# Minibinder variants against a ParB/Sulfiredoxin domain-containing protein

The binder covered a mostly helical surface of a ParB/Sulfiredoxin domain-containing protein from Pseudomonadota, where alanines and leucines lay among several glutamates. The 81-residue minibinder faced this surface with four strands and nearby loops. All structures and binding effects described here were predicted by computation, and none was measured.

Target sequence: MESLEINLAEIYVPTKRRGLLDSGKAEALAESILEDGLRTPIQVRRDNDRYVLIEGLHRLEAMKALGENTIDALIVAPRRH

Starting binder sequence: DIRFNQIFNKKKENGHRVNVFLFSKGIVAVRVKDKKGRVIRKEKQRVELPITKEDVLKLVSNFSEYLTDEDVEEVLSNVPQ

Predicted complex (target, then binder):
């Protein structure tokens, strides 16, 4: 499965999921990414003209802290009902 | 807030991008990317809190090939204290 580089501005983080953010963890991860780069893509699903975050909240916030405009992401299928 | 970690973010005329970061654990870091977005130089230093303008100056002075004196003054103006 190949990752795609997508713009951070296109990624929506549901408000309830944002409550799980640990700012200290995000900062530590930003330091690690600065040293070694982002090693694991985040996971998103496509939703019309945007992406919705599925996994990788702290990686996403770390990339924002580093002033990045893009992030590697795997686009995963929507859940079925 | 992401803005508090990044105290300088500038794209130079030659396409290089220089960032300066302060991390709450007492890390000062500088990163240089080329016009293709590849990291070509980076350096970090751990210092005693609170991070001072002197701490930042000591590190950024090693990057004179990427930062003008005016850039360095801008960096220092953004150090909290």
């Amino acid at each position: 499965m190949e990752s795609l580089e997508i713009n951070l501005a296109e990624i929506y983080v549901p408000t309830k999921r944002r409550g799980l953010l640990d700012s200290g963890k995000a900062e530590a991860l930003a330091e690690s990414i600065l040293e070694d780069g982002l090693r694991t893509p985040i996971q998103v699903r496509r939703d019309n003209d945007r992406y919705v975050l599925i996994e990788g909240l702290h990686r996403l916030e770390a990339m924002k802290a580093l002033g990045e405009n893009t992030i590697d992401a795997l686009i995963v299928a929507p859940r079925r009902h | 807030d992401i803005r508090f970690n990044q105290i300088f973010n500038k794209k130079k005329e030659n396409g290089h991008r220089v960032n300066v970061f302060l991390f709450s654990k007492g890390i000062v870091a500088v990163r240089v990317k080329d016009k293709k977005g590849r990291v070509i130089r980076k350096e970090k230093q751990r210092v005693e809190l609170p991070i001072t303008k002197e701490d930042v100056l000591k590190l950024v002075s090693n990057f004179s090939e990427y930062l003008t004196d005016e850039d360095v003054e801008e960096v220092l103006s953004n150090v909290p204290q």

At the start, binder F21 and F23 covered target A30, L34 and L66 between them, while binder N5 and S24 hydrogen-bonded to target E27. Binder R31, K33, K42 and K44 met the acidic target residues E31, E35 and E68. Every substitution below was made in the binder and compared with the parent sequence, meaning the best design at that point.

## 1. S24E

With S24E applied, predicted binding went down. Binder S24, in a loop, had made two hydrogen bonds to target E27, one through its backbone. Glutamate kept the backbone bond and rested against E27 but lost the other bond, probably a poor exchange that also brought two negative charges together.

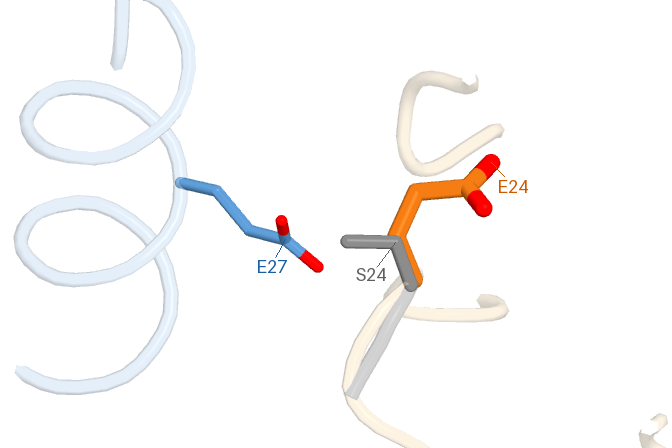
S24E beside target E27, with the old side chain in gray, the new one in orange and the target in blue. Dashes in these pictures mark polar contacts in a single prediction; the text goes by what most predictions agree on, which may be fewer bonds.

## 2. I2Y

The I2Y variant was predicted to be neutral for binding and was not kept. Binder I2, in the N-terminal loop, had only grazed target E61 and A65, and tyrosine made no stable contact. There was apparently little to lose here in this parent sequence.

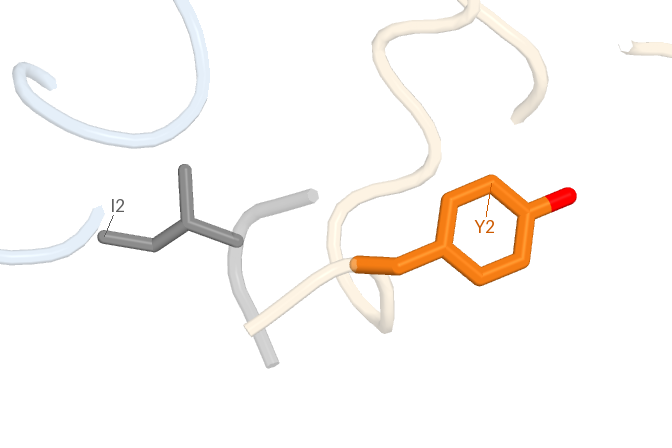
I2Y, with the old binder laid onto the new pose and no target residue near enough to draw.

## 3. F4V

Computed against the parent sequence, F4V was positive for binding and was carried forward. Binder F4, on the first strand, had made no lasting contact, whereas valine packed against target E27. Binder K25 gained packing and a backbone hydrogen bond with E27, and binder K44 gained packing on target E35, although binder F21 lost target L34. The smaller side chain may have let the binder settle differently against the helix.

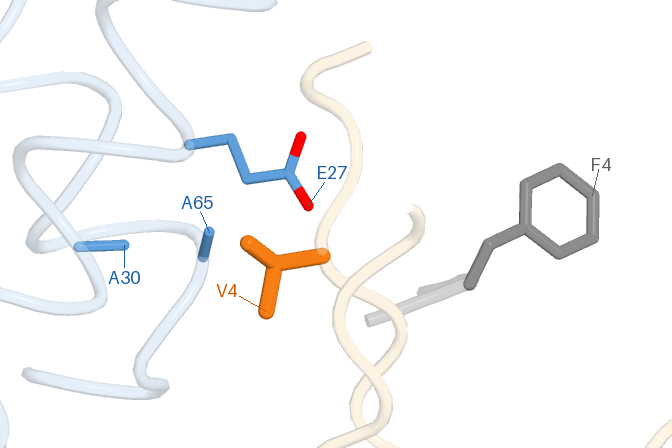
F4V with target E27, A30 and A65, the old binder laid onto the new pose.

## 4. F21V

F21V sent predicted binding down sharply. On the second strand, binder F21 had rested on target L66, but valine only brushed target A65 and L66, probably being too short to cover this hydrophobic spot. Elsewhere, binder R3 gained packing on target S23, and binder K42 lost its packing on target E35.

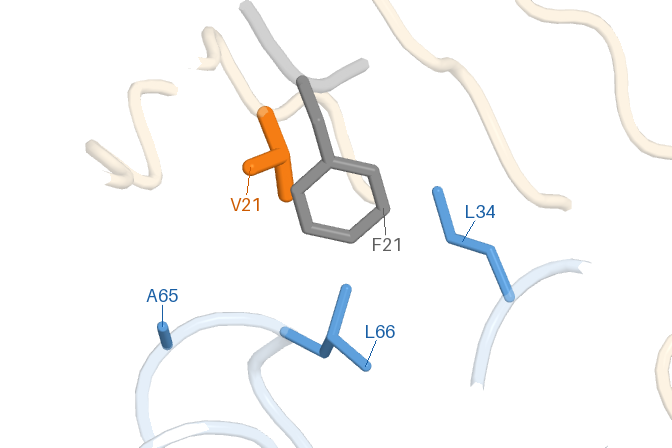
F21V with target L34, A65 and L66.

## 5. K25E

The K25E variant was modelled as strongly destabilizing for binding. The binder's loop lysine had lain against target E27 and formed a salt bridge with target E31. Glutamate preserved the backbone hydrogen bond to E27 but put a negative charge near both residues, likely turning attraction into repulsion.

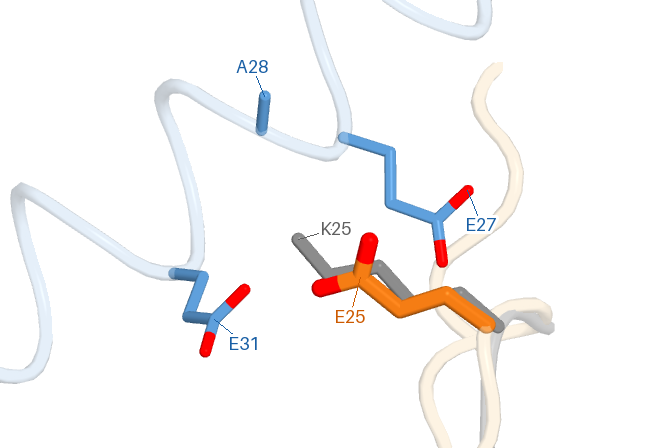
K25E with target E27, A28 and E31.

## 6. D1S

The computed outcome of D1S was positive, and it joined F4V in the parent sequence. The binder's first residue merely skimmed the target, at S23 before and A65 after. Binder R3 gained packing on target S23, while binder I2 lost target A26 and A65, and binder R46 lost its salt bridge to target E31. These contacts did not explain the gain, though removing a negative charge near an acidic surface may have helped.

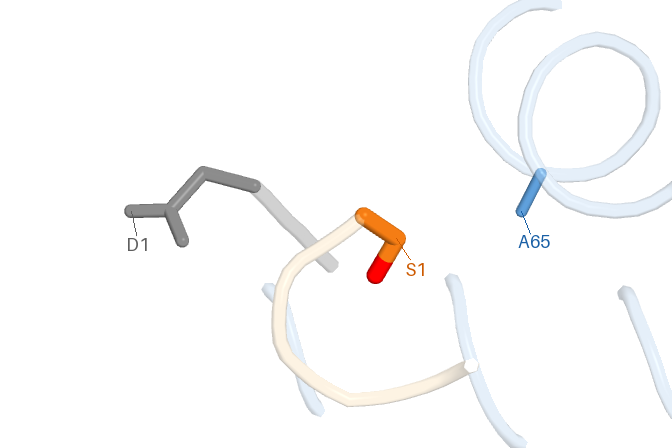
D1S with target A65.

## 7. R3G

With R3G, predicted binding went up, and the parent sequence became D1S/R3G/F4V. Binder R3 had hydrogen-bonded to target S23 and packed against S23, G24 and E27, whereas glycine scarcely reached E27. However, the neighboring binder I2 now settled onto target A26, E61 and A65. A more flexible loop may have allowed packing that outweighed the arginine's contacts.

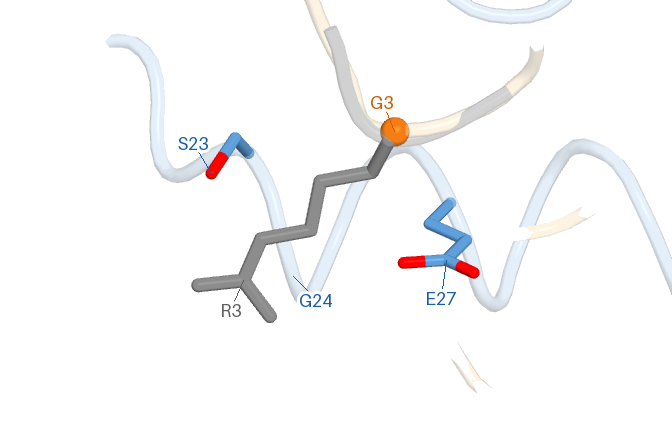
R3G with target S23, G24 and E27.

## 8. F23Y

F23Y was predicted to destabilize binding. Binder F23, on the second strand, had sat against target E27, A30, E31 and L34. Tyrosine added a hydrogen bond to the backbone of A30 but lost L34. The new bond apparently did not repay the lost packing and the cost of placing a hydroxyl there.

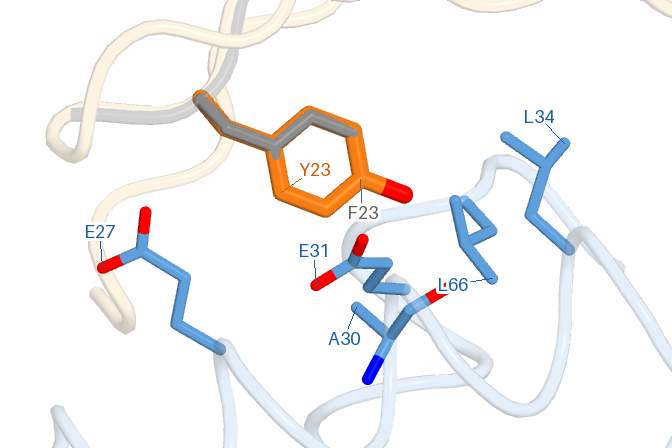
F23Y with target E27, A30, E31, L34 and L66.

## 9. F23S

Against the parent sequence, F23S was computed to be strongly negative. Of the ring's four target partners, serine kept only E31, to which it hydrogen-bonded. Among other shifts, binder F21 picked up target L34 while binder R31 lost it. A small polar side chain probably left the hydrophobic center of the site poorly covered.

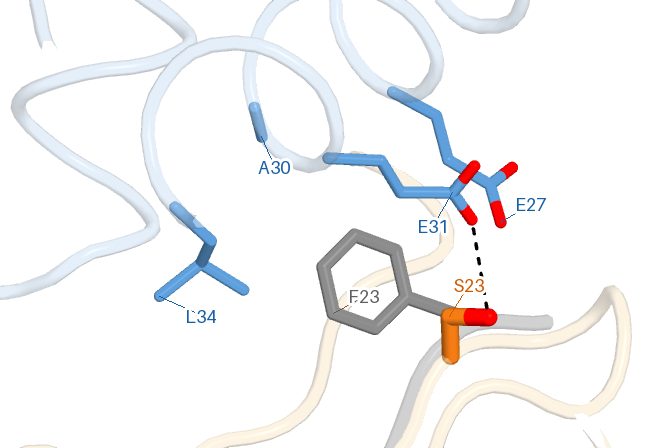
F23S with target E27, A30, E31 and L34.

## 10. F23W

Predicted binding fell with F23W. Tryptophan retained target A30, E31 and L34, reached L66 and hydrogen-bonded to the backbone of E27. Binder I2 and G3 also gained contacts with E27, but binder S24 and K25 both lost their backbone hydrogen bonds to it. The larger ring seemed to fit at the expense of the adjacent loop.

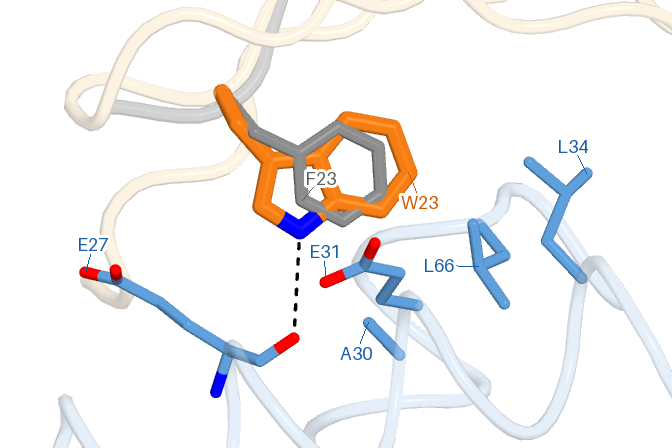
F23W with target E27, A30, E31, L34 and L66.

## 11. S24Y

The S24Y variant was strongly destabilizing in the prediction. Like glutamate before it, tyrosine kept the backbone hydrogen bond to target E27 and lost the second bond. Together, the two variants suggested that this loop position needed a short side chain with its hydroxyl close to the backbone.

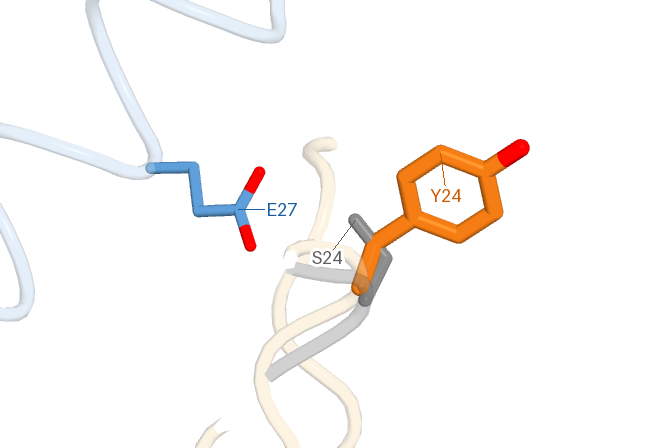
S24Y with target E27.

## 12. K33R

The computed outcome of K33R was flat, so lysine stayed. Either residue at this position on the binder's third strand formed a salt bridge with target E68. The positive charge seemed to matter more than the group that carried it.

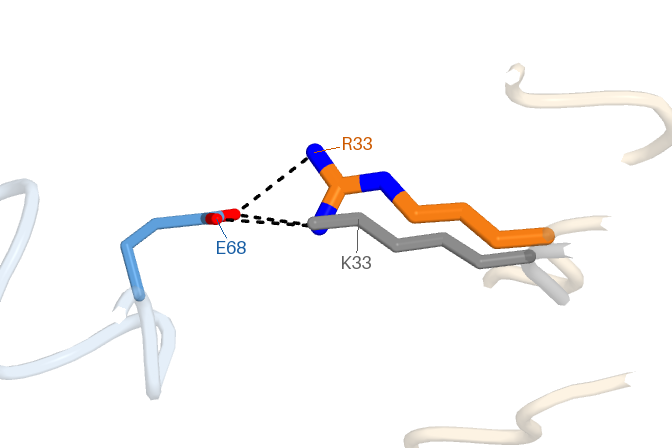
K33R with target E68.

## 13. R46K

With R46K, predicted binding stayed level, and the parent sequence was retained. Binder R46, on the fourth strand, had formed a salt bridge with target E31, while lysine found no steady partner. That bridge may have been dispensable because binder K25 and K44 also paired with E31.

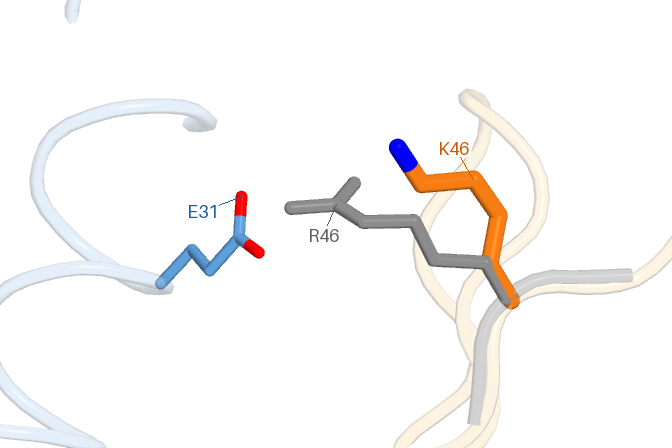
R46K with target E31.

## 14. R31G

R31G was modelled as destabilizing for binding. From the third strand, binder R31 had packed against target L34, hydrogen-bonded to the backbone of L66 and paired with E68. Glycine lost all three interactions, and a new contact between binder F21 and target L34 apparently could not compensate. Glycine may also have loosened the strand.

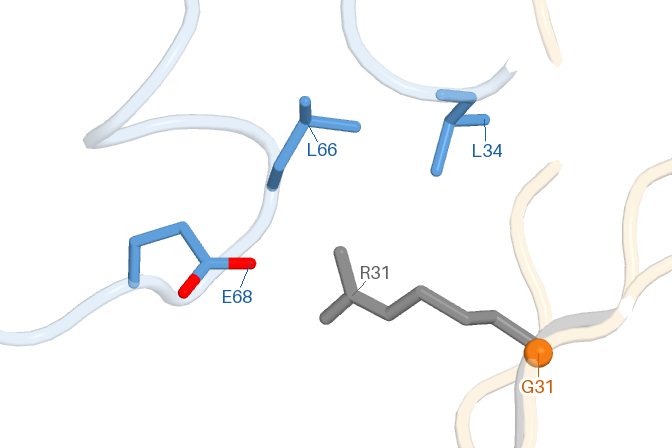
R31G with target L34, L66 and E68.

## 15. F23V

F23V came out strongly negative for computed binding. Valine reached only target E27, giving up A30, E31 and L34. Binder V4 and K25 also lost packing on E27, and binder F21 replaced R31 against target L34. Hydrophobic character alone seemed insufficient without the reach of a ring.

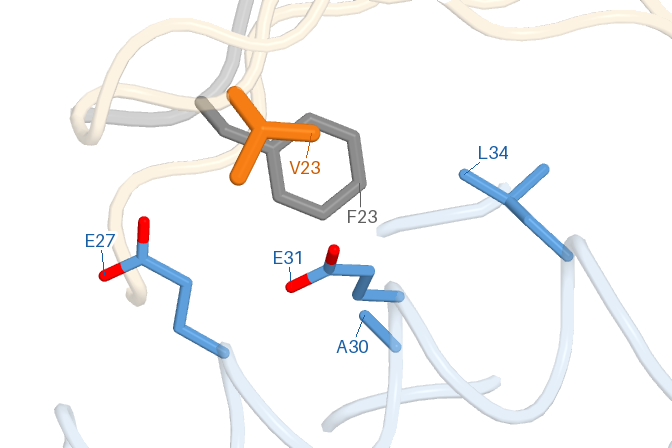
F23V with target E27, A30, E31 and L34.

## 16. I2R

I2R lowered predicted binding. In this parent sequence, binder I2 nestled among target A26, E61, A62 and A65, whereas arginine made only glancing contact with target S23. Despite the nearby glutamates, this alanine-rich patch appeared to suit a compact nonpolar side chain better than a long charged one.

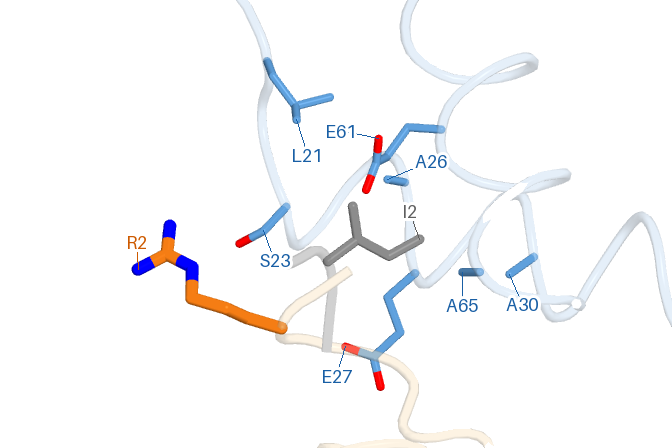
I2R with target L21, S23, A26, E27, A30, E61 and A65.

## 17. S64K

The S64K variant was predicted to be neutral and was not kept. Neither serine nor lysine in this binder loop made a persistent contact with the target. Extra positive charge away from the interface seemed to offer nothing.

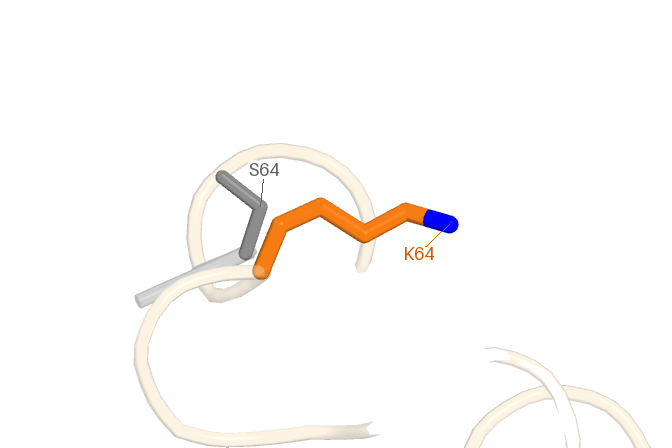
S64K, with no target residue near enough to draw.

## 18. F21L

Computed against the parent sequence, F21L was negative for binding. Leucine still lay against target L66, so the contacts alone did not explain the decline. Taken with the larger loss for valine, it suggested that a broad aromatic face covered this spot better than smaller aliphatic groups.

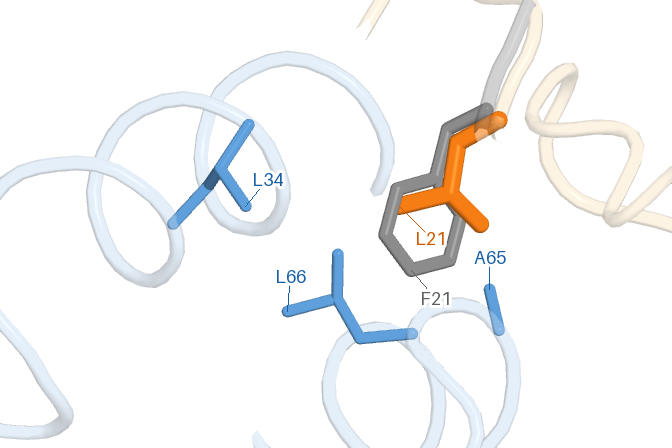
F21L with target L34, A65 and L66.

## 19. F23N

With F23N, predicted binding dropped steeply. Asparagine touched only target E27, and binder K25 lost its backbone hydrogen bond and packing with E27, along with its salt bridge to target E31. The phenyl ring probably both covered the helix and helped position the following loop.

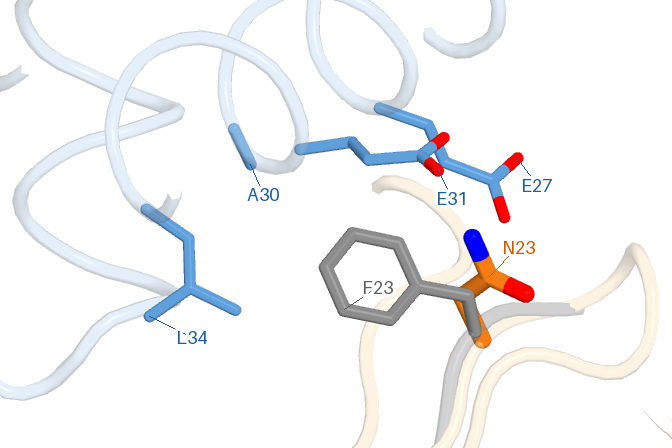
F23N with target E27, A30, E31 and L34.

## The best design and what the predictions favored

The best design was D1S/R3G/F4V. It ranked far above the start in predicted binding, and its interface was modelled with confidence.

Final binder sequence: SIGVNQIFNKKKENGHRVNVFLFSKGIVAVRVKDKKGRVIRKEKQRVELPITKEDVLKLVSNFSEYLTDEDVEEVLSNVPQ

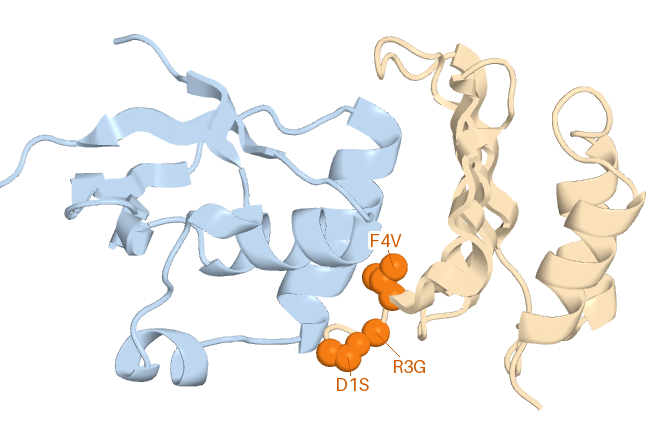
The final complex, with the target in pale blue, the binder in pale orange and the side chains that differ from the start as orange spheres.

The predictions favored a hydrophobic center of two phenylalanines: binder F23 against target E27, A30, E31 and L34, and binder F21 against target L66. At position 23, other aromatic rings were worse, and small side chains were far worse whether polar or not. At position 21, leucine was worse and valine far worse.

Around that center, they favored hydrogen-bond donors and positive charges facing the target's glutamates. These included binder S24 at target E27, binder K25 at target E27 and E31, and binder R31 spanning target L34, L66 and E68. Lysine and arginine served about equally at binder positions 33 and 46. Binder K42 and K44 contacted target E35 but were never varied.

At the binder's N-terminus, the predictions favored serine, glycine and valine at positions 1, 3 and 4, with I2 lying on the target's alanine-rich patch. The binder changes to avoid were glutamate at 24 or 25, a bulky ring at 24, arginine at 2, and removal of the side chain at 31.